# Shaping a nanobody against a UrcA family protein

A tyrosine stands out on the helical surface of this UrcA family protein, offering a ring to pack against and a hydroxyl for hydrogen bonding. Our binder is a nanobody with three binding loops, CDR1 to CDR3. All structures and outcomes here are computed, and none is measured.

Target: MKLKGALLTIALGATITSAATAQDDGSEVILPLEAQTCSLPAAPARIPDEATYDDLKKAKGNIGTFQAELTSYRECLDSSAESGDLTDGNEIALGQAHNYSVEMEERVAEQFNEAVRSYKERKAAEG

Starting nanobody: EVQLVESGGGLVQPGGSLRLSCTTSTSISSFIDIGWYRQAPGKQRELVASIFAGVFTDYADSMKGRFTISRDNARNTVFLEMNNLTTEDTAVYYCNAFRIPILRGGGDYWGQGTQVTVSS

Co-folded model of the target and the binder:
Amino acid sequence: MKLKGALLTIALGATITSAATAQDDGSEVILPLEAQTCSLPAAPARIPDEATYDDLKKAKGNIGTFQAELTSYRECLDSSAESGDLTDGNEIALGQAHNYSVEMEERVAEQFNEAVRSYKERKAAEG
Amino acid sequence: EVQLVESGGGLVQPGGSLRLSCTTSTSISSFIDIGWYRQAPGKQRELVASIFAGVFTDYADSMKGRFTISRDNARNTVFLEMNNLTTEDTAVYYCNAFRIPILRGGGDYWGQGTQVTVSS
């Protein structure tokens, strides 16, 4: 016997396989389910080399829209964090998503400022 | 903090002229855009004229030919010369300056506004 006492142990072995099923301890870095519906906007269209005033005015408007969409995205991430128990991996992923969205925004703003500076320099050279 | 102070508003007869001034607490060249908006009672705020990147002037279609935007960088001042005024030009006129928002800085800066009243 012991048989399935031992069997129980083996069932345990099945249970061992059950026990071997790694608990979902939440270490997987993944957004919580509700945050996976949050929509990260695409970066605006690239600003043409030697942009005209019309190009830059359009880019300013596109960046304003993009920034509003990023604000909505971050609010969506924050709301998802309120709706349930977060794992440690969820919290890491939410932080990464926030940081990435900020990095996108900074890169887009820097590119626009450089395009405006280049435009100003070209106009000065024309005069 | 960026401050914008308008002056030069007042009462004027139809067909008359006014010159508005906006003095900034920082260099005008630090802004992507600087210019003028207006808001009449019960209406939405609308662009009047702006200077983009210090070199390009943009006017609302209805102001072209009547209004002129200019600047004096040494005095940190932007001007709006308004000619041939009509009662439709009655509004509060606001100075606006813009930087691209990065994190918590930048965005739109607004003055308190100056009243322009065109009345016979």

Numbering is sequential along each chain, with no antibody scheme. That tyrosine is the target's Tyr53. Every substitution is in the nanobody, and each mutant is compared with the parent sequence, the best design so far.

## 1. Position 58

Q: What does D58N do in CDR2?

A: The mutant is predicted to bind more weakly, with no reliable pose. The binder's Asp58 packs against and hydrogen-bonds to target Tyr53, and forms a salt bridge with target Lys57. Asparagine has a similar shape but no charge, suggesting that the salt bridge matters.

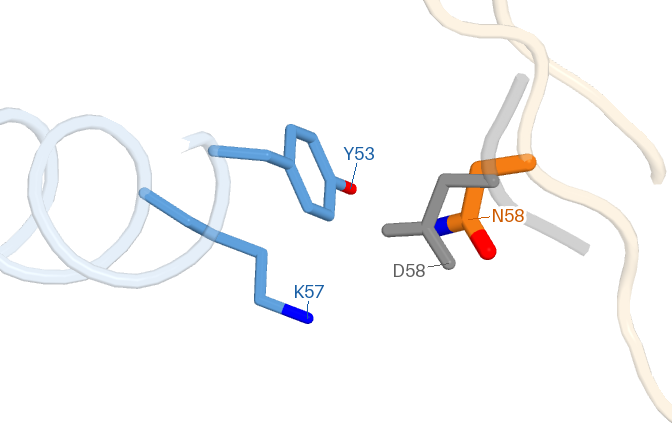
D58N near target Tyr53 and Lys57, with the old side chain gray, the new one orange and target residues blue. In every panel, a dashed line is a polar contact in that particular model; some don't hold up in repeat predictions, and the text doesn't count them.

## 2. Position 52

Q: How does F52W, also in CDR2, fare?

A: The modelled interface deteriorates. The binder's Phe52 nestles against target Tyr53, Leu56 and Tyr119, whereas the mutant cannot be placed with confidence. Tryptophan may be too bulky here.

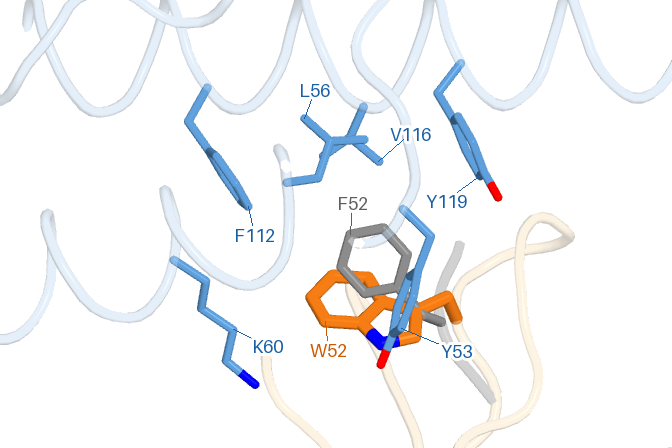
F52W laid onto the parent's pose, with target residues including Tyr53, Leu56 and Tyr119.

## 3. Position 29

Q: What follows from S29P in CDR1?

A: Predicted binding weakens, and the pose becomes uncertain. The binder's Ser29 only grazes target Lys120, so contacts explain little. Proline may distort the loop.

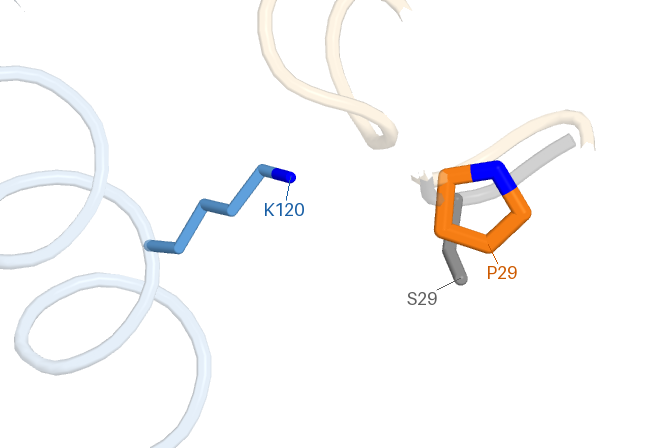
S29P beside target Lys120.

## 4. Position 53

Q: What is the effect of A53S in CDR2?

A: This mutant is expected to bind more weakly. The binder's Ala53 rests on target Tyr119, but serine yields no dependable pose. A hydroxyl may suit that ring less well than a plain methyl group does.

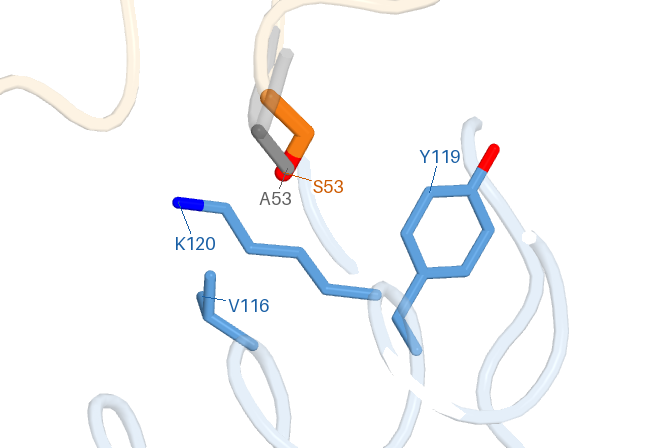
A53S near target Val116, Tyr119 and Lys120.

## 5. Positions 58 and 98

Q: What happens with D58G+F98Y, spanning CDR2 and CDR3?

A: The modelled interface deteriorates, leaving no trustworthy pose. Glycine removes the side chain that engages target Tyr53 and Lys57, while tyrosine adds a hydroxyl to the ring lying on target Lys60. Given D58N, the lost charge could suffice, but the two effects cannot be separated.

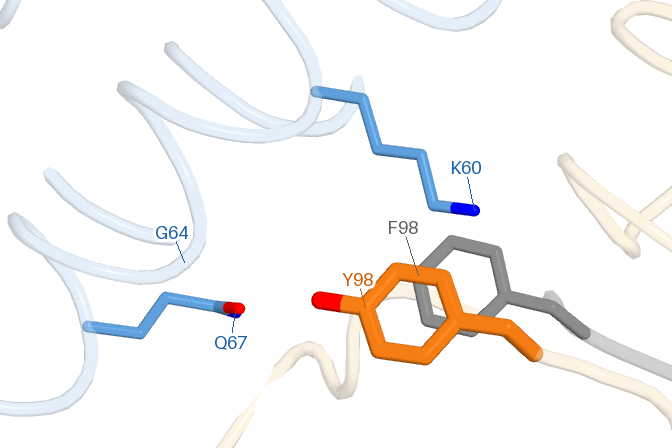
F98Y near target Lys60, Gly64 and Gln67.

## 6. Positions 33 and 58

Q: How does D33Q+D58L, in CDR1 and CDR2, compare?

A: It is predicted to bind more weakly and has no well-defined pose. In the parent sequence, Asp33 pairs with target Lys60 and Asp58 with target Lys57. Neutral replacements cannot form these salt bridges, a likely cause, although Asp33's own share is unknown.

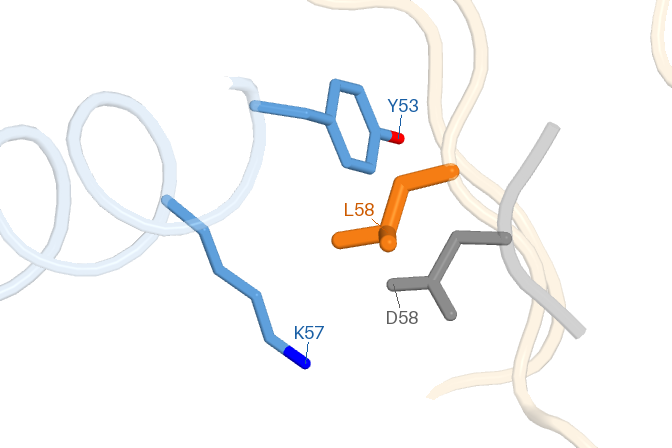
D58L beside target Tyr53 and Lys57.

## 7. Positions 98 and 101

Q: What does F98W+P101R do in CDR3?

A: The mutant is predicted to bind far more tightly and becomes the parent sequence. The binder's Trp98 keeps phenylalanine's contact with target Lys60 and also reaches target Phe112. Its Arg101 retains the backbone hydrogen bond to target Gln67 but loses proline's packing there. The broader ring plausibly helps, though neither substitution is tested alone.

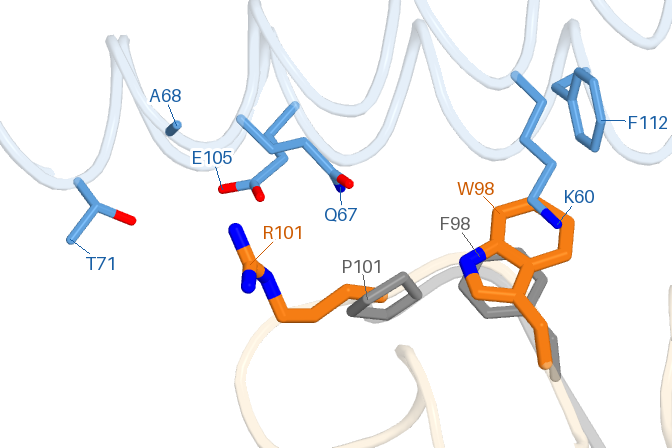
F98W+P101R with target residues including Lys60, Gln67 and Phe112.

## 8. Position 52

Q: What comes of F52S in CDR2?

A: The modelled interface deteriorates sharply, and no convincing pose remains. Serine lacks the ring that fits against target Tyr53, Leu56 and Tyr119. Together with F52W, this suggests a need for a hydrophobic group of about phenylalanine's size.

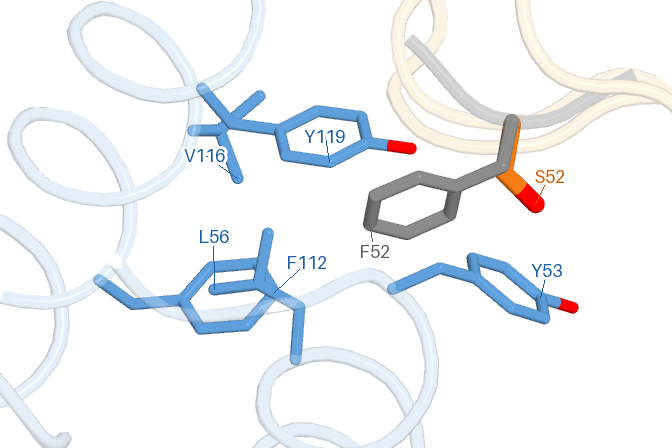
F52S laid onto the parent's pose, with target residues including Tyr53, Leu56 and Tyr119.

## 9. Position 98

Q: How does the design respond to W98R in CDR3?

A: It is predicted to bind far more weakly, with its placement unresolved. The binder's Trp98 spans target Lys60 and Phe112. Arginine probably loses that aromatic packing while bringing positive charge close to the lysine.

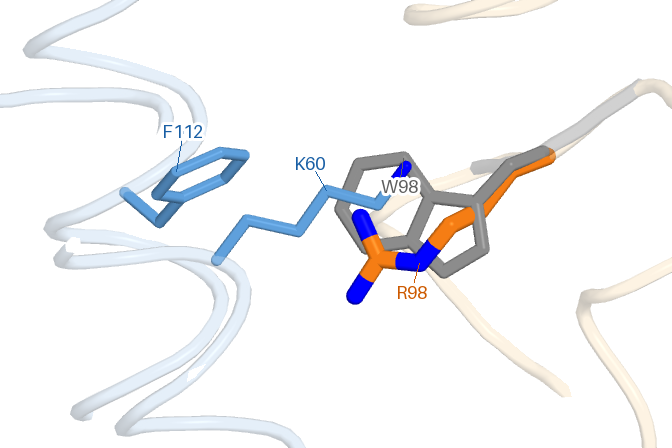
W98R laid onto the parent's pose, near target Lys60 and Phe112.

## 10. Positions 52 and 58

Q: Where does F52K+D58W in CDR2 lead?

A: Predicted binding is weaker, and the nanobody sits differently. Its Lys52 hydrogen-bonds to target Asn99 instead of packing on target Tyr53, Leu56 and Tyr119. Its Trp58 finds no stable partner in place of target Tyr53 and Lys57. Either loss could dislodge the loop.

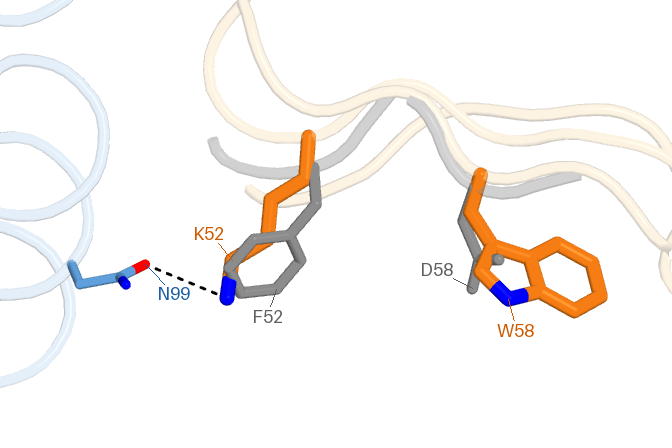
F52K+D58W near target Asn99, with the parent laid onto the new pose.

## 11. Position 103

Q: What does L103I change in CDR3?

A: Predicted binding is about the same, so the parent sequence stays. Leucine skims target Val102, whereas isoleucine packs against target Glu106. These similar hydrophobic side chains seem to trade one contact for another.

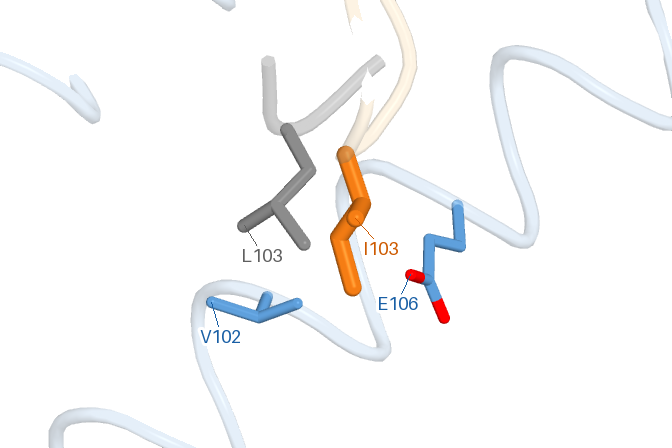
L103I near target Val102 and Glu106.

## 12. Position 105

Q: What results from G105P in CDR3?

A: The modelled interface improves, and the substitution is kept. Glycine has no lasting contact, and proline only brushes target Thr71. Nearby, however, the binder's Ile102 gains packing on target Glu105 and Glu106, and its Leu103 on target Arg74. The binder's Ala53 loses target Tyr119, and its Ile100 loses target Ile63. Proline may hold the loop in a better-fitting shape.

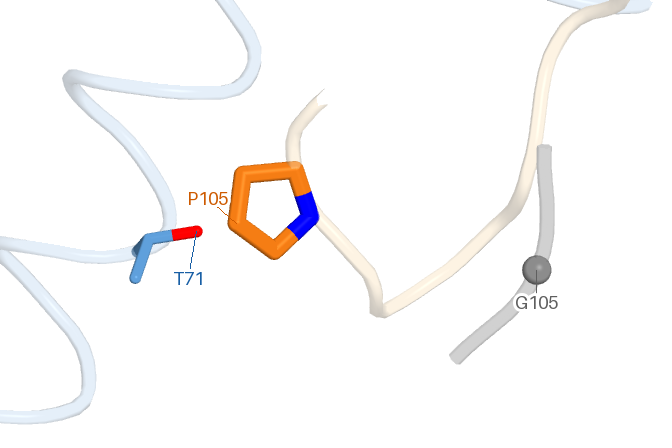
G105P near target Thr71, with the parent laid onto the new pose.

## 13. Position 53

Q: How does A53E fare in CDR2?

A: The mutant is expected to bind more weakly. The binder's Ala53 now lies against target Lys120; glutamate forms a salt bridge with that lysine and packs on target Val116. These contacts do not explain the decline, though stripping water from a charged group may cost more than the pairing returns.

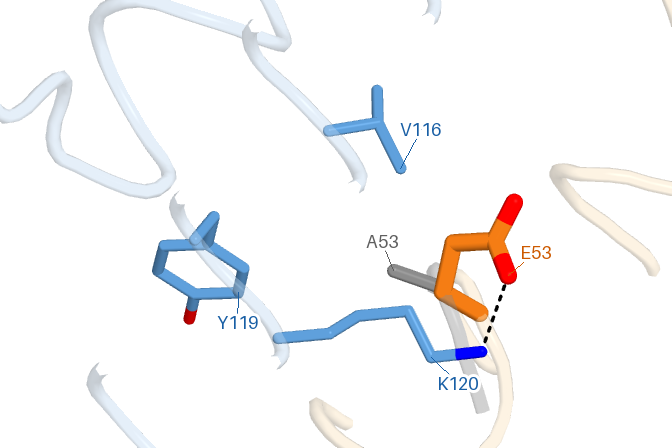
A53E among target Val116, Tyr119 and Lys120.

## 14. Position 56

Q: What happens with F56P in CDR2?

A: The modelled interface neither improves nor deteriorates appreciably, and the parent sequence stands. Proline gives up phenylalanine's packing on target Tyr53 and Tyr119. The binder's Asp58 also loses target Tyr53, and its Val55 loses target Lys123. In possible compensation, its Phe52 gains target Lys57 and Lys60, and its Ala53 regains target Tyr119.

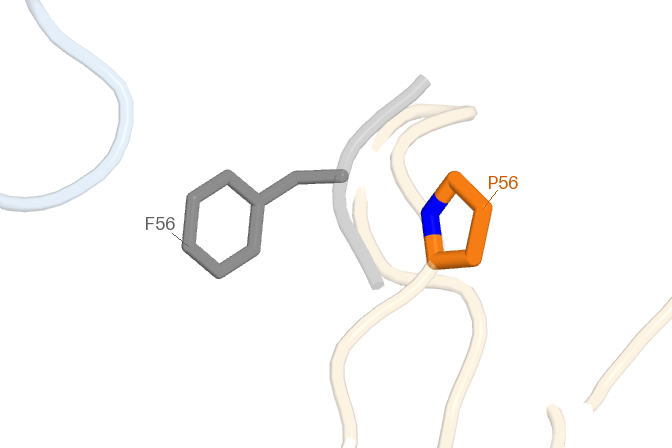
F56P, with the parent laid onto the new pose and no target residue close enough to draw.

## 15. Positions 53 and 102

Q: What is the effect of A53W+I102V, in CDR2 and CDR3?

A: Predicted binding weakens. In place of alanine's contact with target Lys120, tryptophan hydrogen-bonds to the backbone of target Tyr53 and packs widely, including on target Leu56, Phe112 and Tyr119. Meanwhile, the binder's Phe52 loses target Leu56, and its Asp58 loses target Tyr53. Valine keeps isoleucine's contacts with target Glu105 and Glu106. Tryptophan may crowd its neighbors, but valine could contribute too.

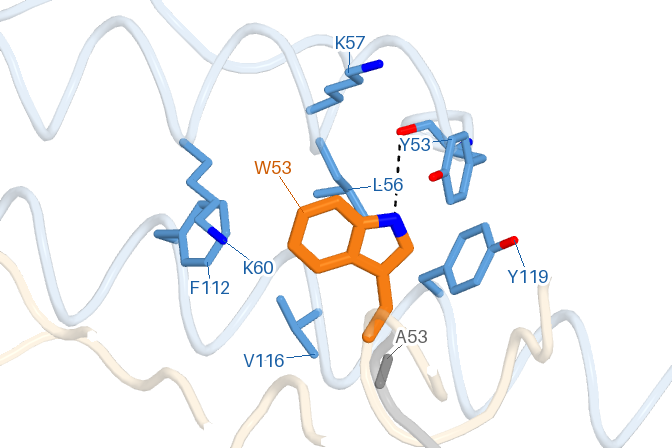
A53W with target residues including Tyr53, Leu56, Phe112 and Tyr119.

## 16. Position 106

Q: What does G106T do in CDR3?

A: The mutant is predicted to bind more tightly and becomes the parent sequence. Neither glycine nor threonine holds a contact with the target, but the binder's Ile100 recovers its packing on target Ile63. The benefit is probably indirect, perhaps through a less flexible loop.

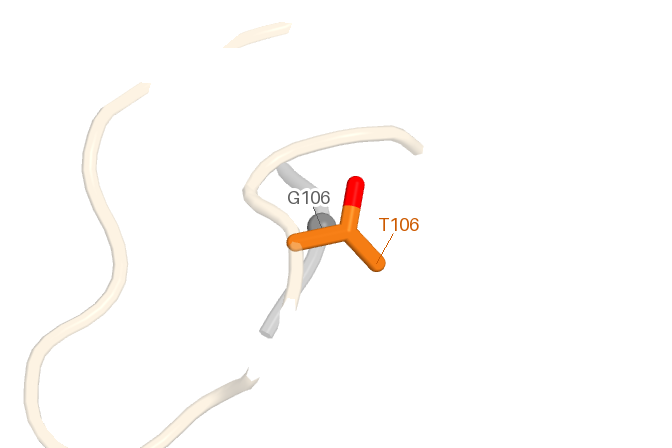
G106T, with no target residue close enough to draw.

## What this target wants

The best design carries F98W+P101R+G105P+G106T. It is predicted to bind far more tightly than the starting nanobody, with a confidently modelled interface.

Its sequence: EVQLVESGGGLVQPGGSLRLSCTTSTSISSFIDIGWYRQAPGKQRELVASIFAGVFTDYADSMKGRFTISRDNARNTVFLEMNNLTTEDTAVYYCNAWRIRILRPTGDYWGQGTQVTVSS

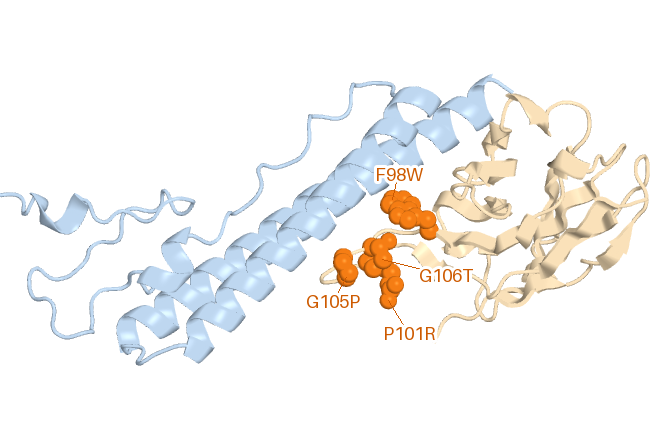
The whole final complex, target pale blue and binder pale orange, with side chains that differ from the start as orange spheres.

The predictions favor an aromatic core: the binder's Phe52 against target Tyr53, Leu56 and Tyr119, and its Trp98 across target Lys60 and Phe112. They also favor acidic partners for the target's lysines, namely Asp58 for Lys57 and, less directly tested, Asp33 for Lys60.

In CDR3, the favored design lays hydrophobic Ile100, Ile102 and Leu103 along the target's helices, while the backbone at binder position 101 hydrogen-bonds to target Gln67. Proline at binder position 105 and threonine at 106 are preferred to glycine, probably for loop shape. Binder positions 56 and 103 tolerate the replacements tried.

The predictions argue against neutralizing the binder's Asp58, enlarging or shrinking its Phe52, or placing arginine at its position 98 or proline at 29. At binder position 53 they favor keeping the small, nonpolar alanine, even over side chains that make additional contacts.